A nanobody against a polar patch of a Haemophilus protein

A polar protein surface is already well served by water. A binder must strip that water from amides, charged side chains and exposed backbone, then repay the cost with well-placed partners of its own. This was the problem on the UPF0250 protein HMPREF9952_0191 from Haemophilus pittmaniae, where the site spanned helices and loops and carried charges of both signs.

The target sequence was: MATQQDYEKLKELMEFPTQLTFKVAGVNRENLAQDLISVVQRYVPGDYIPKEKRSSKGSYNSVSIDVLVNNFEQVETLYKELAKVDGVKMVI

The starting nanobody was: QVQLQESGGGLVQPGGSLRLSCAASGSTSGTYGQGWYRQPPGKQREWVATIADDGTTNYADSVKGRFAISRDNAKNTVYLQMNDLKPEDTAVYYCNATYGRRSSWGQGTQVTVSS

The predicted pose of the binder on its target:
């Protein structure tokens, strides 16, 4: 986990636009990836191809979405809103 | 599935204003966001502004306070009001929208800011 100090340092050093990967861990449910893509598209329109990995027992999915973000507000919004999606456990 | 048509570009003097429109037609149902991008001469396309379906707006620093994005849902049209135009705003402006997980681009409208 990044510290508050690491967060502030990253914010100061980020230059935009930049490609970020949002990695989302959540329950294995129908349409999880689609719901996550819809959140991204609401705030950063575009075409997105998620990369999905399922846990060995099949109970969880990891969904990665590459997004070209244009300012830090988009980064903050996506982290906040992706975490609200039903079944999401963590956004990295 | 969605066709976008921009309009409202033209030649304007520095300090002037223009209002761009982006009308969407076709299959416009579903979750969506819309935005404006621009491509200055000889440069890569750059982001200008975004409006989400819940009305949330976001702007590039270079246009904050001068440009305003808005949407008329009844007309399926997104607008970009551009005030206090500067020569560096000269570009082809493109509308982009996402509906039902698919994005579309318009063909672009030229904005030229010159004395």
């Amino acid at each position: 986990m990044a510290t508050q100090q690491d967060y502030e340092k990253l914010k100061e050093l980020m230059e935009f636009p930049t490609q970020l990967t949002f990695k989302v861990a959540g329950v294995n449910r129908e349409n999880l990836a689609q719901d996550l893509i819809s959140v991204v598209q609401r705030y950063v329109p575009g075409d997105y191809i998620p990369k999905e990995k399922r846990s060995s027992k099949g109970s969880y999915n990891s969904v990665s979405i590459d997004v070209l973000v244009n300012n830090f507000e988009q980064v903050e919004t996506l982290y906040k809103e992706l975490a609200k999606v039903d079944g999401v456990k963590m956004v990295i | 599935q969605v066709q976008l048509q921009e309009s409202g570009g033209g030649l304007v003097q520095p300090g002037g204003s223009l209002r761009l429109s982006c009308a969407a037609s076709g299959s416009t149902s579903g979750t969506y966001g819309q935005g404006w991008y621009r491509q200055p001469p000889g440069k890569q396309r750059e982001w200008v502004a975004t409006i989400a379906d819940d009305g949330t707006t976001n702007y590039a620093d270079s246009v904050k306070g001068r440009f305003a994005i808005s949407r008329d849902n009844a007309k399926n049209t997104v607008y970009l009001q551009m005030n206090d135009l500067k020569p560096e705003d000269t570009a082809v402006y493109y509308c982009n929208a996402t509906y039902g997980r698919r994005s579309s681009w318009g063909q672009g409208t030229q904005v030229t800011v010159s004395s």

All structures and binding effects described here were predicted by computation, and none was measured. Residues are numbered sequentially along each chain, without an antibody numbering scheme.

At the start, the binder's CDR2 lay against target residues Arg42, Tyr43, Pro45, Asn71 and Glu73. Its CDR3 met the target's Gln41, Gly46 and Asp47, and its framework Trp47 rested on the target's Asn70 and Asn71. Each candidate carried one mutation and was compared with the working design, the best sequence up to that point.

The first candidate, R101T in CDR3, was far less likely to bind, by the model. The binder's Arg101 had made a backbone hydrogen bond to the target's Gln41, and with threonine the nanobody could not be placed reliably. Threonine has the same backbone groups, so that bond alone did not explain the loss.

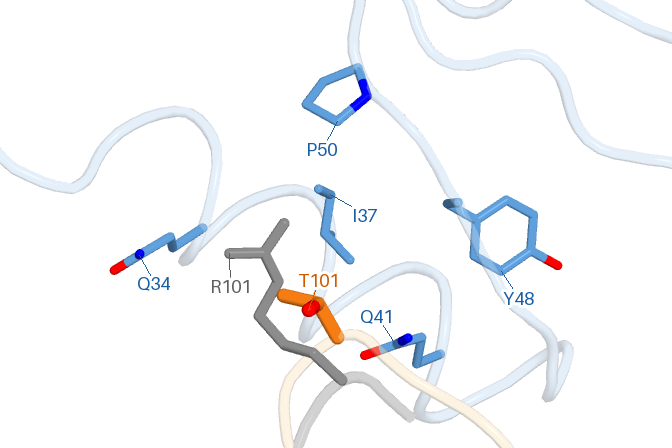
R101T near target Gln34, Ile37, Gln41, Tyr48 and Pro50, with the old side chain gray, the new one orange and target residues blue. Dashes in these pictures mark polar contacts in a single prediction; a bond that most other predictions lack is treated as absent in the text.

With D53N in CDR2, predicted binding was much weaker. The binder's Asp53 had lain against the target's Arg42 and formed a salt bridge with it, whereas the mutant had no dependable binding geometry. Asparagine is nearly the same shape as aspartate but neutral, which suggested that the charge mattered in this design.

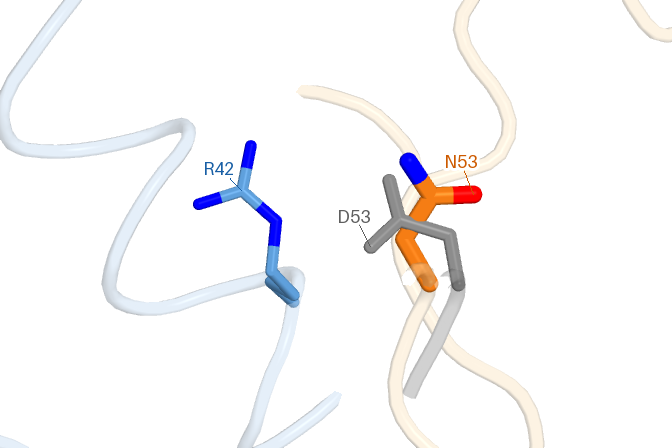
D53N overlaid on the earlier pose, beside target Arg42.

The neighboring mutation A52L underperformed badly in silico. The methyl group of the binder's Ala52 had sat against the target's Arg42 and Tyr43, and leucine left the complex poorly defined. There was probably too little room for a larger side chain.

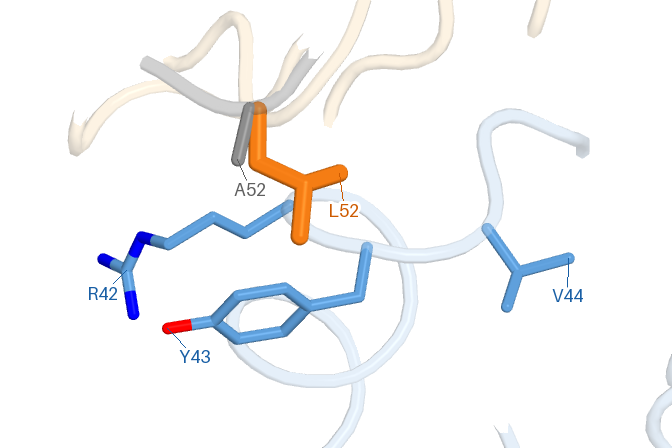
A52L overlaid on the earlier pose, with target Arg42, Tyr43 and Val44.

N58G, also in CDR2, weakened predicted binding sharply. The binder's Asn58 had hydrogen-bonded to the target's Asn71 and leaned on Glu73. Glycine offers no side chain for either job and loosens the backbone, which may be why no clear binding mode emerged.

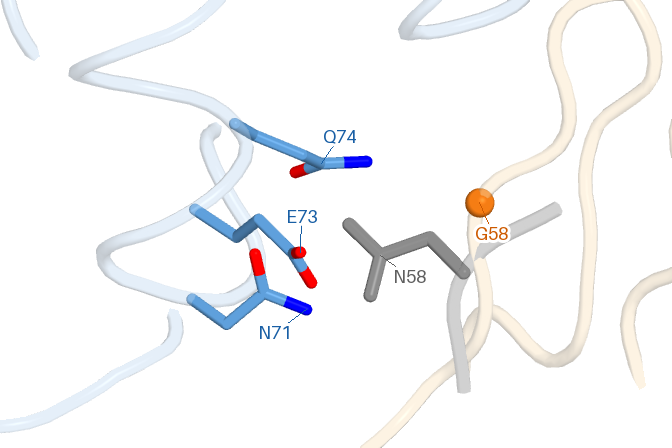
N58G with target Asn71, Glu73 and Gln74.

The model judged S103E in CDR3 much less likely to bind. The binder's Ser103 had nestled against the target's Gly46 and hydrogen-bonded to Asp47 through both backbone and side chain. The mutant found no settled position, plausibly because glutamate brought extra length and a negative charge next to an aspartate.

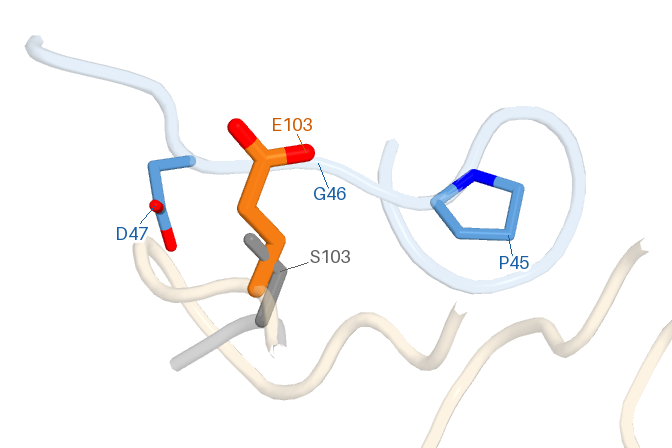
S103E overlaid on the earlier pose, with target Pro45, Gly46 and Asp47.

R102A, one residue earlier, gave far weaker predicted binding. The binder's Arg102 had only grazed the target's Gln41 and Asp47, yet alanine left the placement uncertain. Such light contact explained little, although a positive charge can attract an aspartate from some distance.

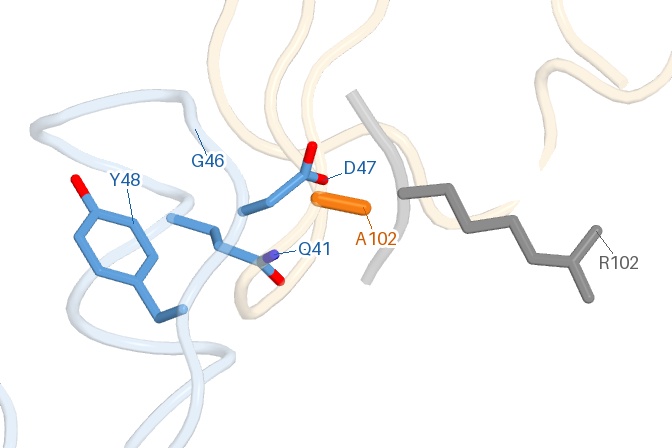
R102A overlaid on the earlier pose, near target Gln41, Gly46, Asp47 and Tyr48.

A52Q returned to CDR2 and underperformed by a wide margin in silico. The fit of the binder's alanine against the target's Arg42 and Tyr43 gave way to an unresolved interface. Polar glutamine had now behaved like nonpolar leucine, pointing to size as the likely limit.

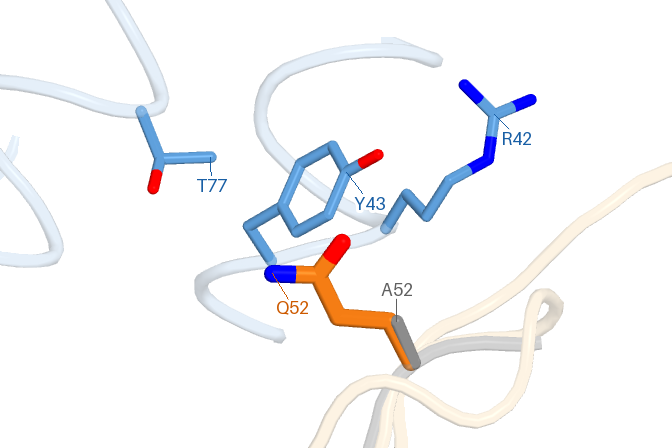
A52Q overlaid on the earlier pose, with target Arg42, Tyr43 and Thr77.

For T57L in CDR2, predicted binding was weaker. Threonine and leucine both merely brushed the target's Glu73, but the binder's Thr98, over in CDR3, lost its hydrogen bond to the backbone of the target's Gly46. The mutation may have shifted how the whole nanobody sat. The starting sequence remained the working design.

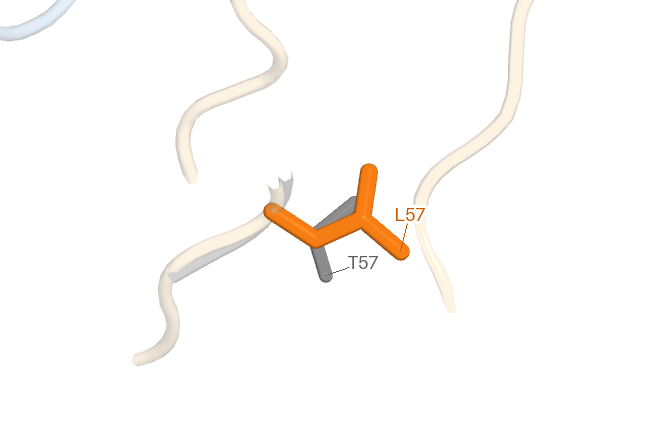
T57L, with no target residue close enough to be drawn.

R102Y was much less likely to bind, by the model. Where the binder's arginine had skimmed the target's Gln41 and Asp47, tyrosine gave no trustworthy complex. A large side chain able to form hydrogen bonds was apparently not enough.

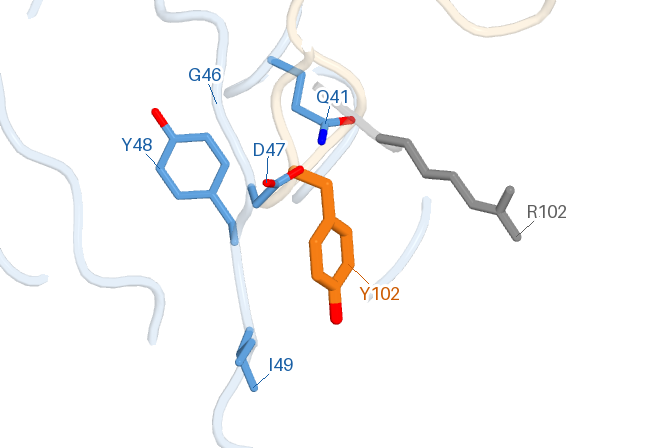
R102Y overlaid on the earlier pose, near target Gln41, Gly46, Asp47, Tyr48 and Ile49.

At the same position, R102I also fell far behind in silico. The faint contacts with the target's Gln41 and Asp47 again gave way to an uncertain arrangement. Small, aromatic and branched replacements all lacked arginine's charge and flexible reach, so one or both of those properties probably mattered.

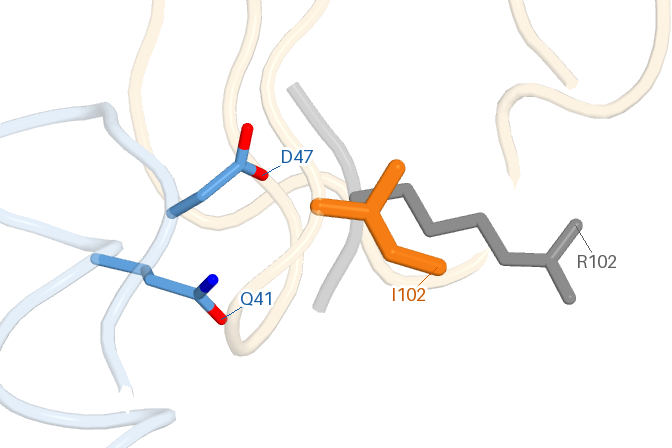
R102I overlaid on the earlier pose, near target Gln41 and Asp47.

Y32A in CDR1 outperformed the working design in silico. The binder's Tyr32 had made only glancing contact with the target's Gln41 and Arg42, and alanine made no persistent contact at all. No new interaction accounted for the gain, though removing a bulky ring may have eased the approach. The mutation was carried forward.

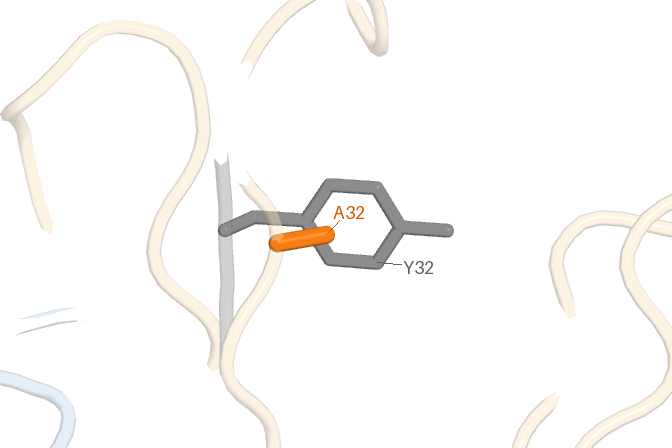
Y32A, with no target residue close enough to be drawn.

D53E made predicted binding much weaker. The binder's Glu53 kept the salt bridge and close contact with the target's Arg42, and even added a hydrogen bond between their backbones. However, the binder's Thr50 came away from the target's Pro45, and its Ala52 from Arg42. The extra methylene seemed to preserve the ion pair at the expense of the fit around it.

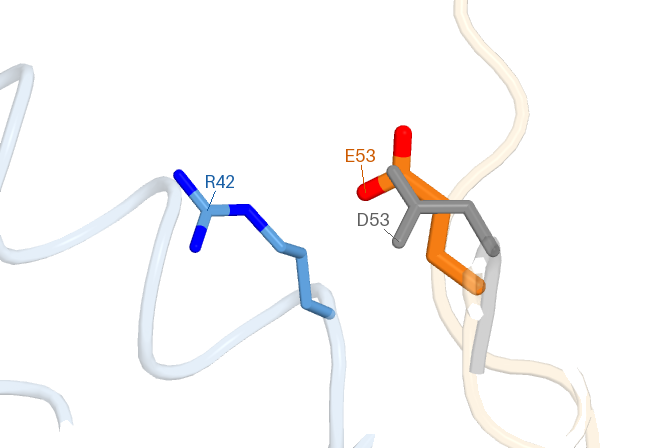
D53E beside target Arg42.

The candidate with S103T was more likely to bind, by the model. Threonine kept serine's contact with the target's Gly46 and its hydrogen bonds to Asp47, and added hydrogen bonding to the backbone of both residues. Unlike glutamate, it retained a short, neutral hydroxyl side chain, and its methyl branch may have helped orient that group. S103T joined Y32A in the working design.

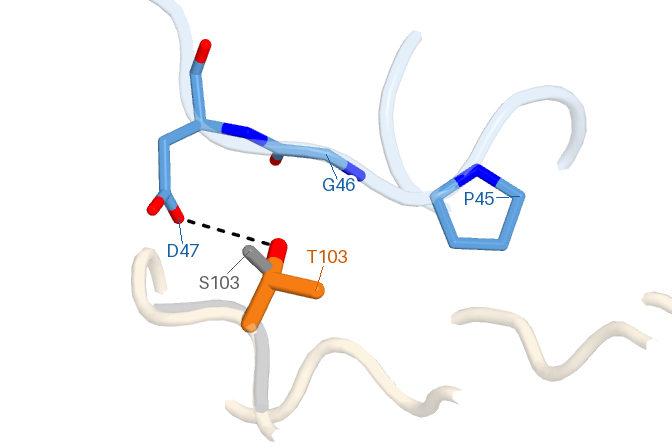
S103T with target Pro45, Gly46 and Asp47.

G33D in CDR1 underperformed severely in silico. The binder's Gly33 had lain just within reach of the target's Gln41, Arg42 and Pro45, and with aspartate the model could not settle on a complex. A nearby arginine might seem to invite an acid, but there was probably no space for one here.

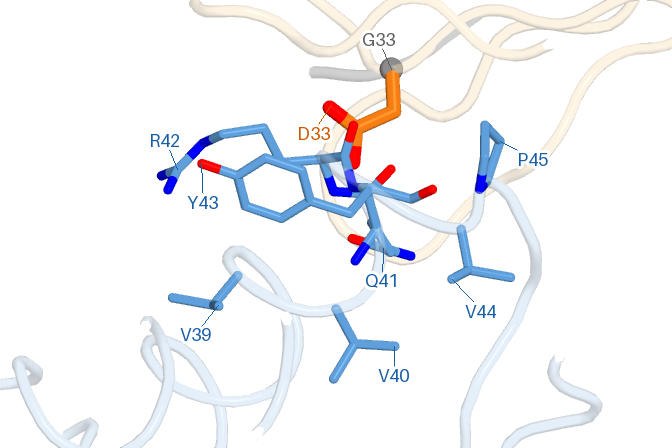
G33D overlaid on the earlier pose, with the target stretch from Val39 to Pro45.

Predicted binding also dropped steeply with T56D in CDR2. The binder's Thr56 had rested on the target's Tyr43, and the mutant had no well-defined interface. Aspartate is costly to dehydrate against an aromatic ring, and it may also have been repelled by the target's Glu73.

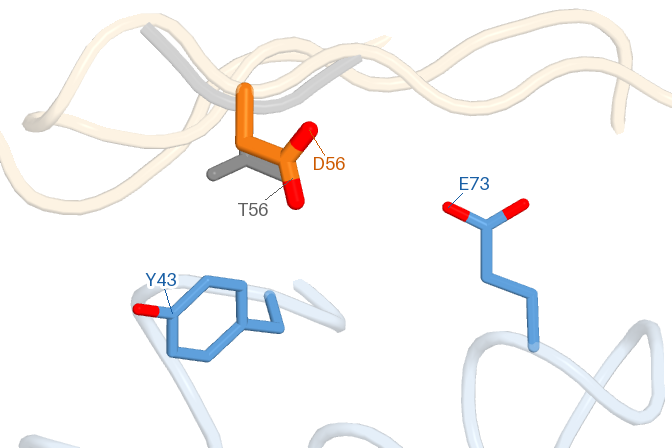
T56D overlaid on the earlier pose, with target Tyr43 and Glu73.

With T98G in CDR3, predicted binding was stronger. The binder's Thr98 had pressed against the target's Gln41 and Pro45 and hydrogen-bonded to the backbone of Gly46, while glycine kept only a light touch on Gln41 and Pro45.

The surrounding interface rearranged. The binder's Ala32 now lay against the target's Arg42, its Gly33 made a backbone-to-backbone hydrogen bond with Gln41, and its Asp54 gained a salt bridge to Arg42. In exchange, the binder's Ala52 left Arg42, its Thr56 left Tyr43, and its Arg101 gave up the backbone bond to Gln41. Removing the side chain apparently let CDR1 settle closer, which outweighed those losses. T98G was added to the working design.

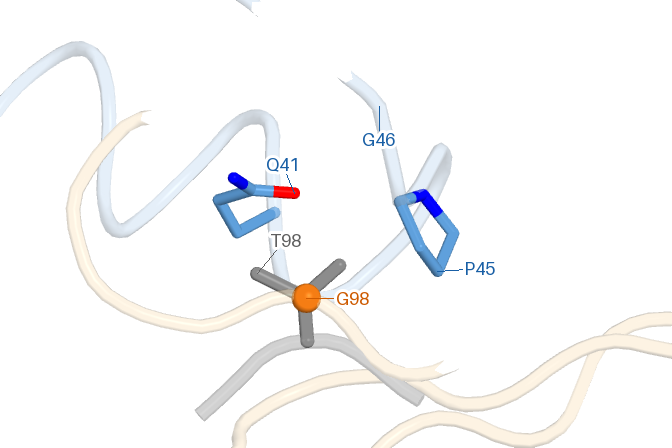
T98G with target Gln41, Pro45 and Gly46.

D53W was less likely to bind, by the model. Tryptophan still lay against the target's Arg42 but could not form the salt bridge, and the binder's Ala32 contact and Asp54 salt bridge with that arginine disappeared too. Together with the asparagine and glutamate results, this suggested that aspartate's charge and short reach both suited the position. The penalty was milder than for those replacements, but the working design had changed in between.

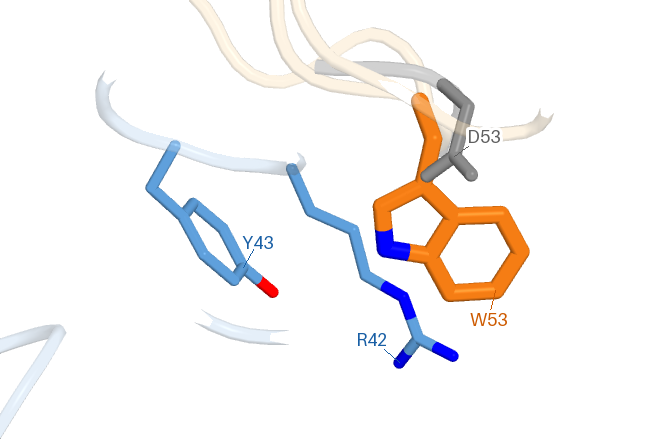
D53W with target Arg42 and Tyr43.

A52L, tried again in the new background, once more gave far weaker predicted binding. By then the binder's Ala52 rested only on the target's Tyr43, yet leucine still prevented a reliable placement. The rearrangement had seemingly opened no useful room.

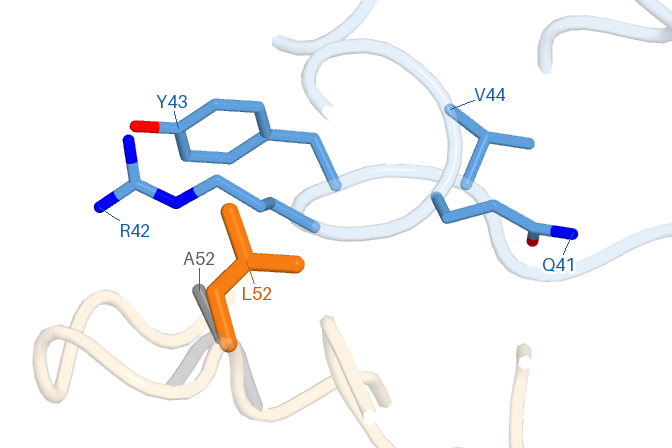
A52L overlaid on the earlier pose, with target Gln41, Arg42, Tyr43 and Val44.

R101D underperformed heavily in silico. In this working design, the binder's Arg101 hydrogen-bonded to the target's Gln34, stretched across Ile37 and Pro50, and paired its backbone with that of Tyr48. The aspartate mutant had no convincing bound arrangement. Like threonine earlier, aspartate lacked arginine's long aliphatic stem and positive tip, a plausible common cause.

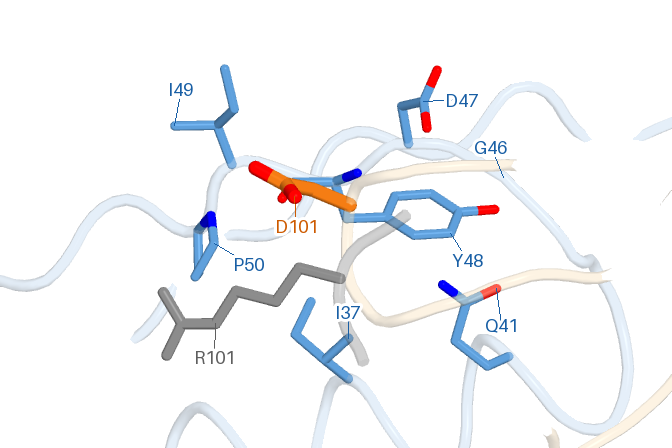
R101D overlaid on the earlier pose, with target Ile37, Gln41 and the stretch from Gly46 to Pro50.

The best design overall combined Y32A, T98G and S103T. Its predicted binding was far stronger than that of the starting nanobody, and its interface was modelled with confidence.

Its sequence was: QVQLQESGGGLVQPGGSLRLSCAASGSTSGTAGQGWYRQPPGKQREWVATIADDGTTNYADSVKGRFAISRDNAKNTVYLQMNDLKPEDTAVYYCNAGYGRRTSWGQGTQVTVSS

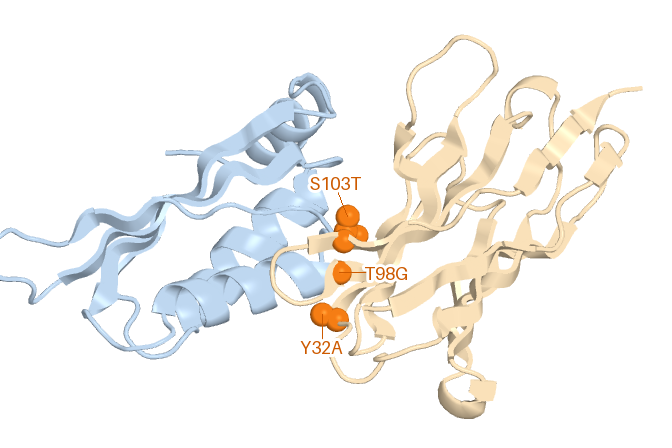
The final complex, with the target pale blue, the binder pale orange and the side chains that differ from the start as orange spheres.

On this target, the predictions favored short acids around Arg42. The binder's Asp53 and Asp54 both formed salt bridges to it, and Asp54 also hydrogen-bonded to the target's Tyr43, against which the small Ala52 fitted. They also favored minimal side chains at binder positions 32, 33 and 98. The target's Gln41 was held largely by the binder's backbone, at Gly33, Gly100 and Arg102, and small neighbors probably allowed that close approach.

In CDR3, the model preferred arginine at 101, reaching over the target's Ile37 and Pro50 to Gln34, and at 102, which in the final design formed a salt bridge with the target's Asp47. Threonine suited position 103, ending up against the target's Gly46 with a backbone hydrogen bond to Asp47. Binder Asn58 supplied an amide partner for the target's Asn71. The binder's Trp47, Thr50 and Tyr59 completed the interface, although no mutation tested them.

The predictions argued against bulk at binder position 52, a neutral or longer residue at 53, leucine at 57, glycine at 58, and the replacement of either Arg101 or Arg102. New acids at 33, 56, 101 and 103 were all disfavored. What the model rewarded was a close backbone fit, with charged side chains long enough to reach their partners and no longer.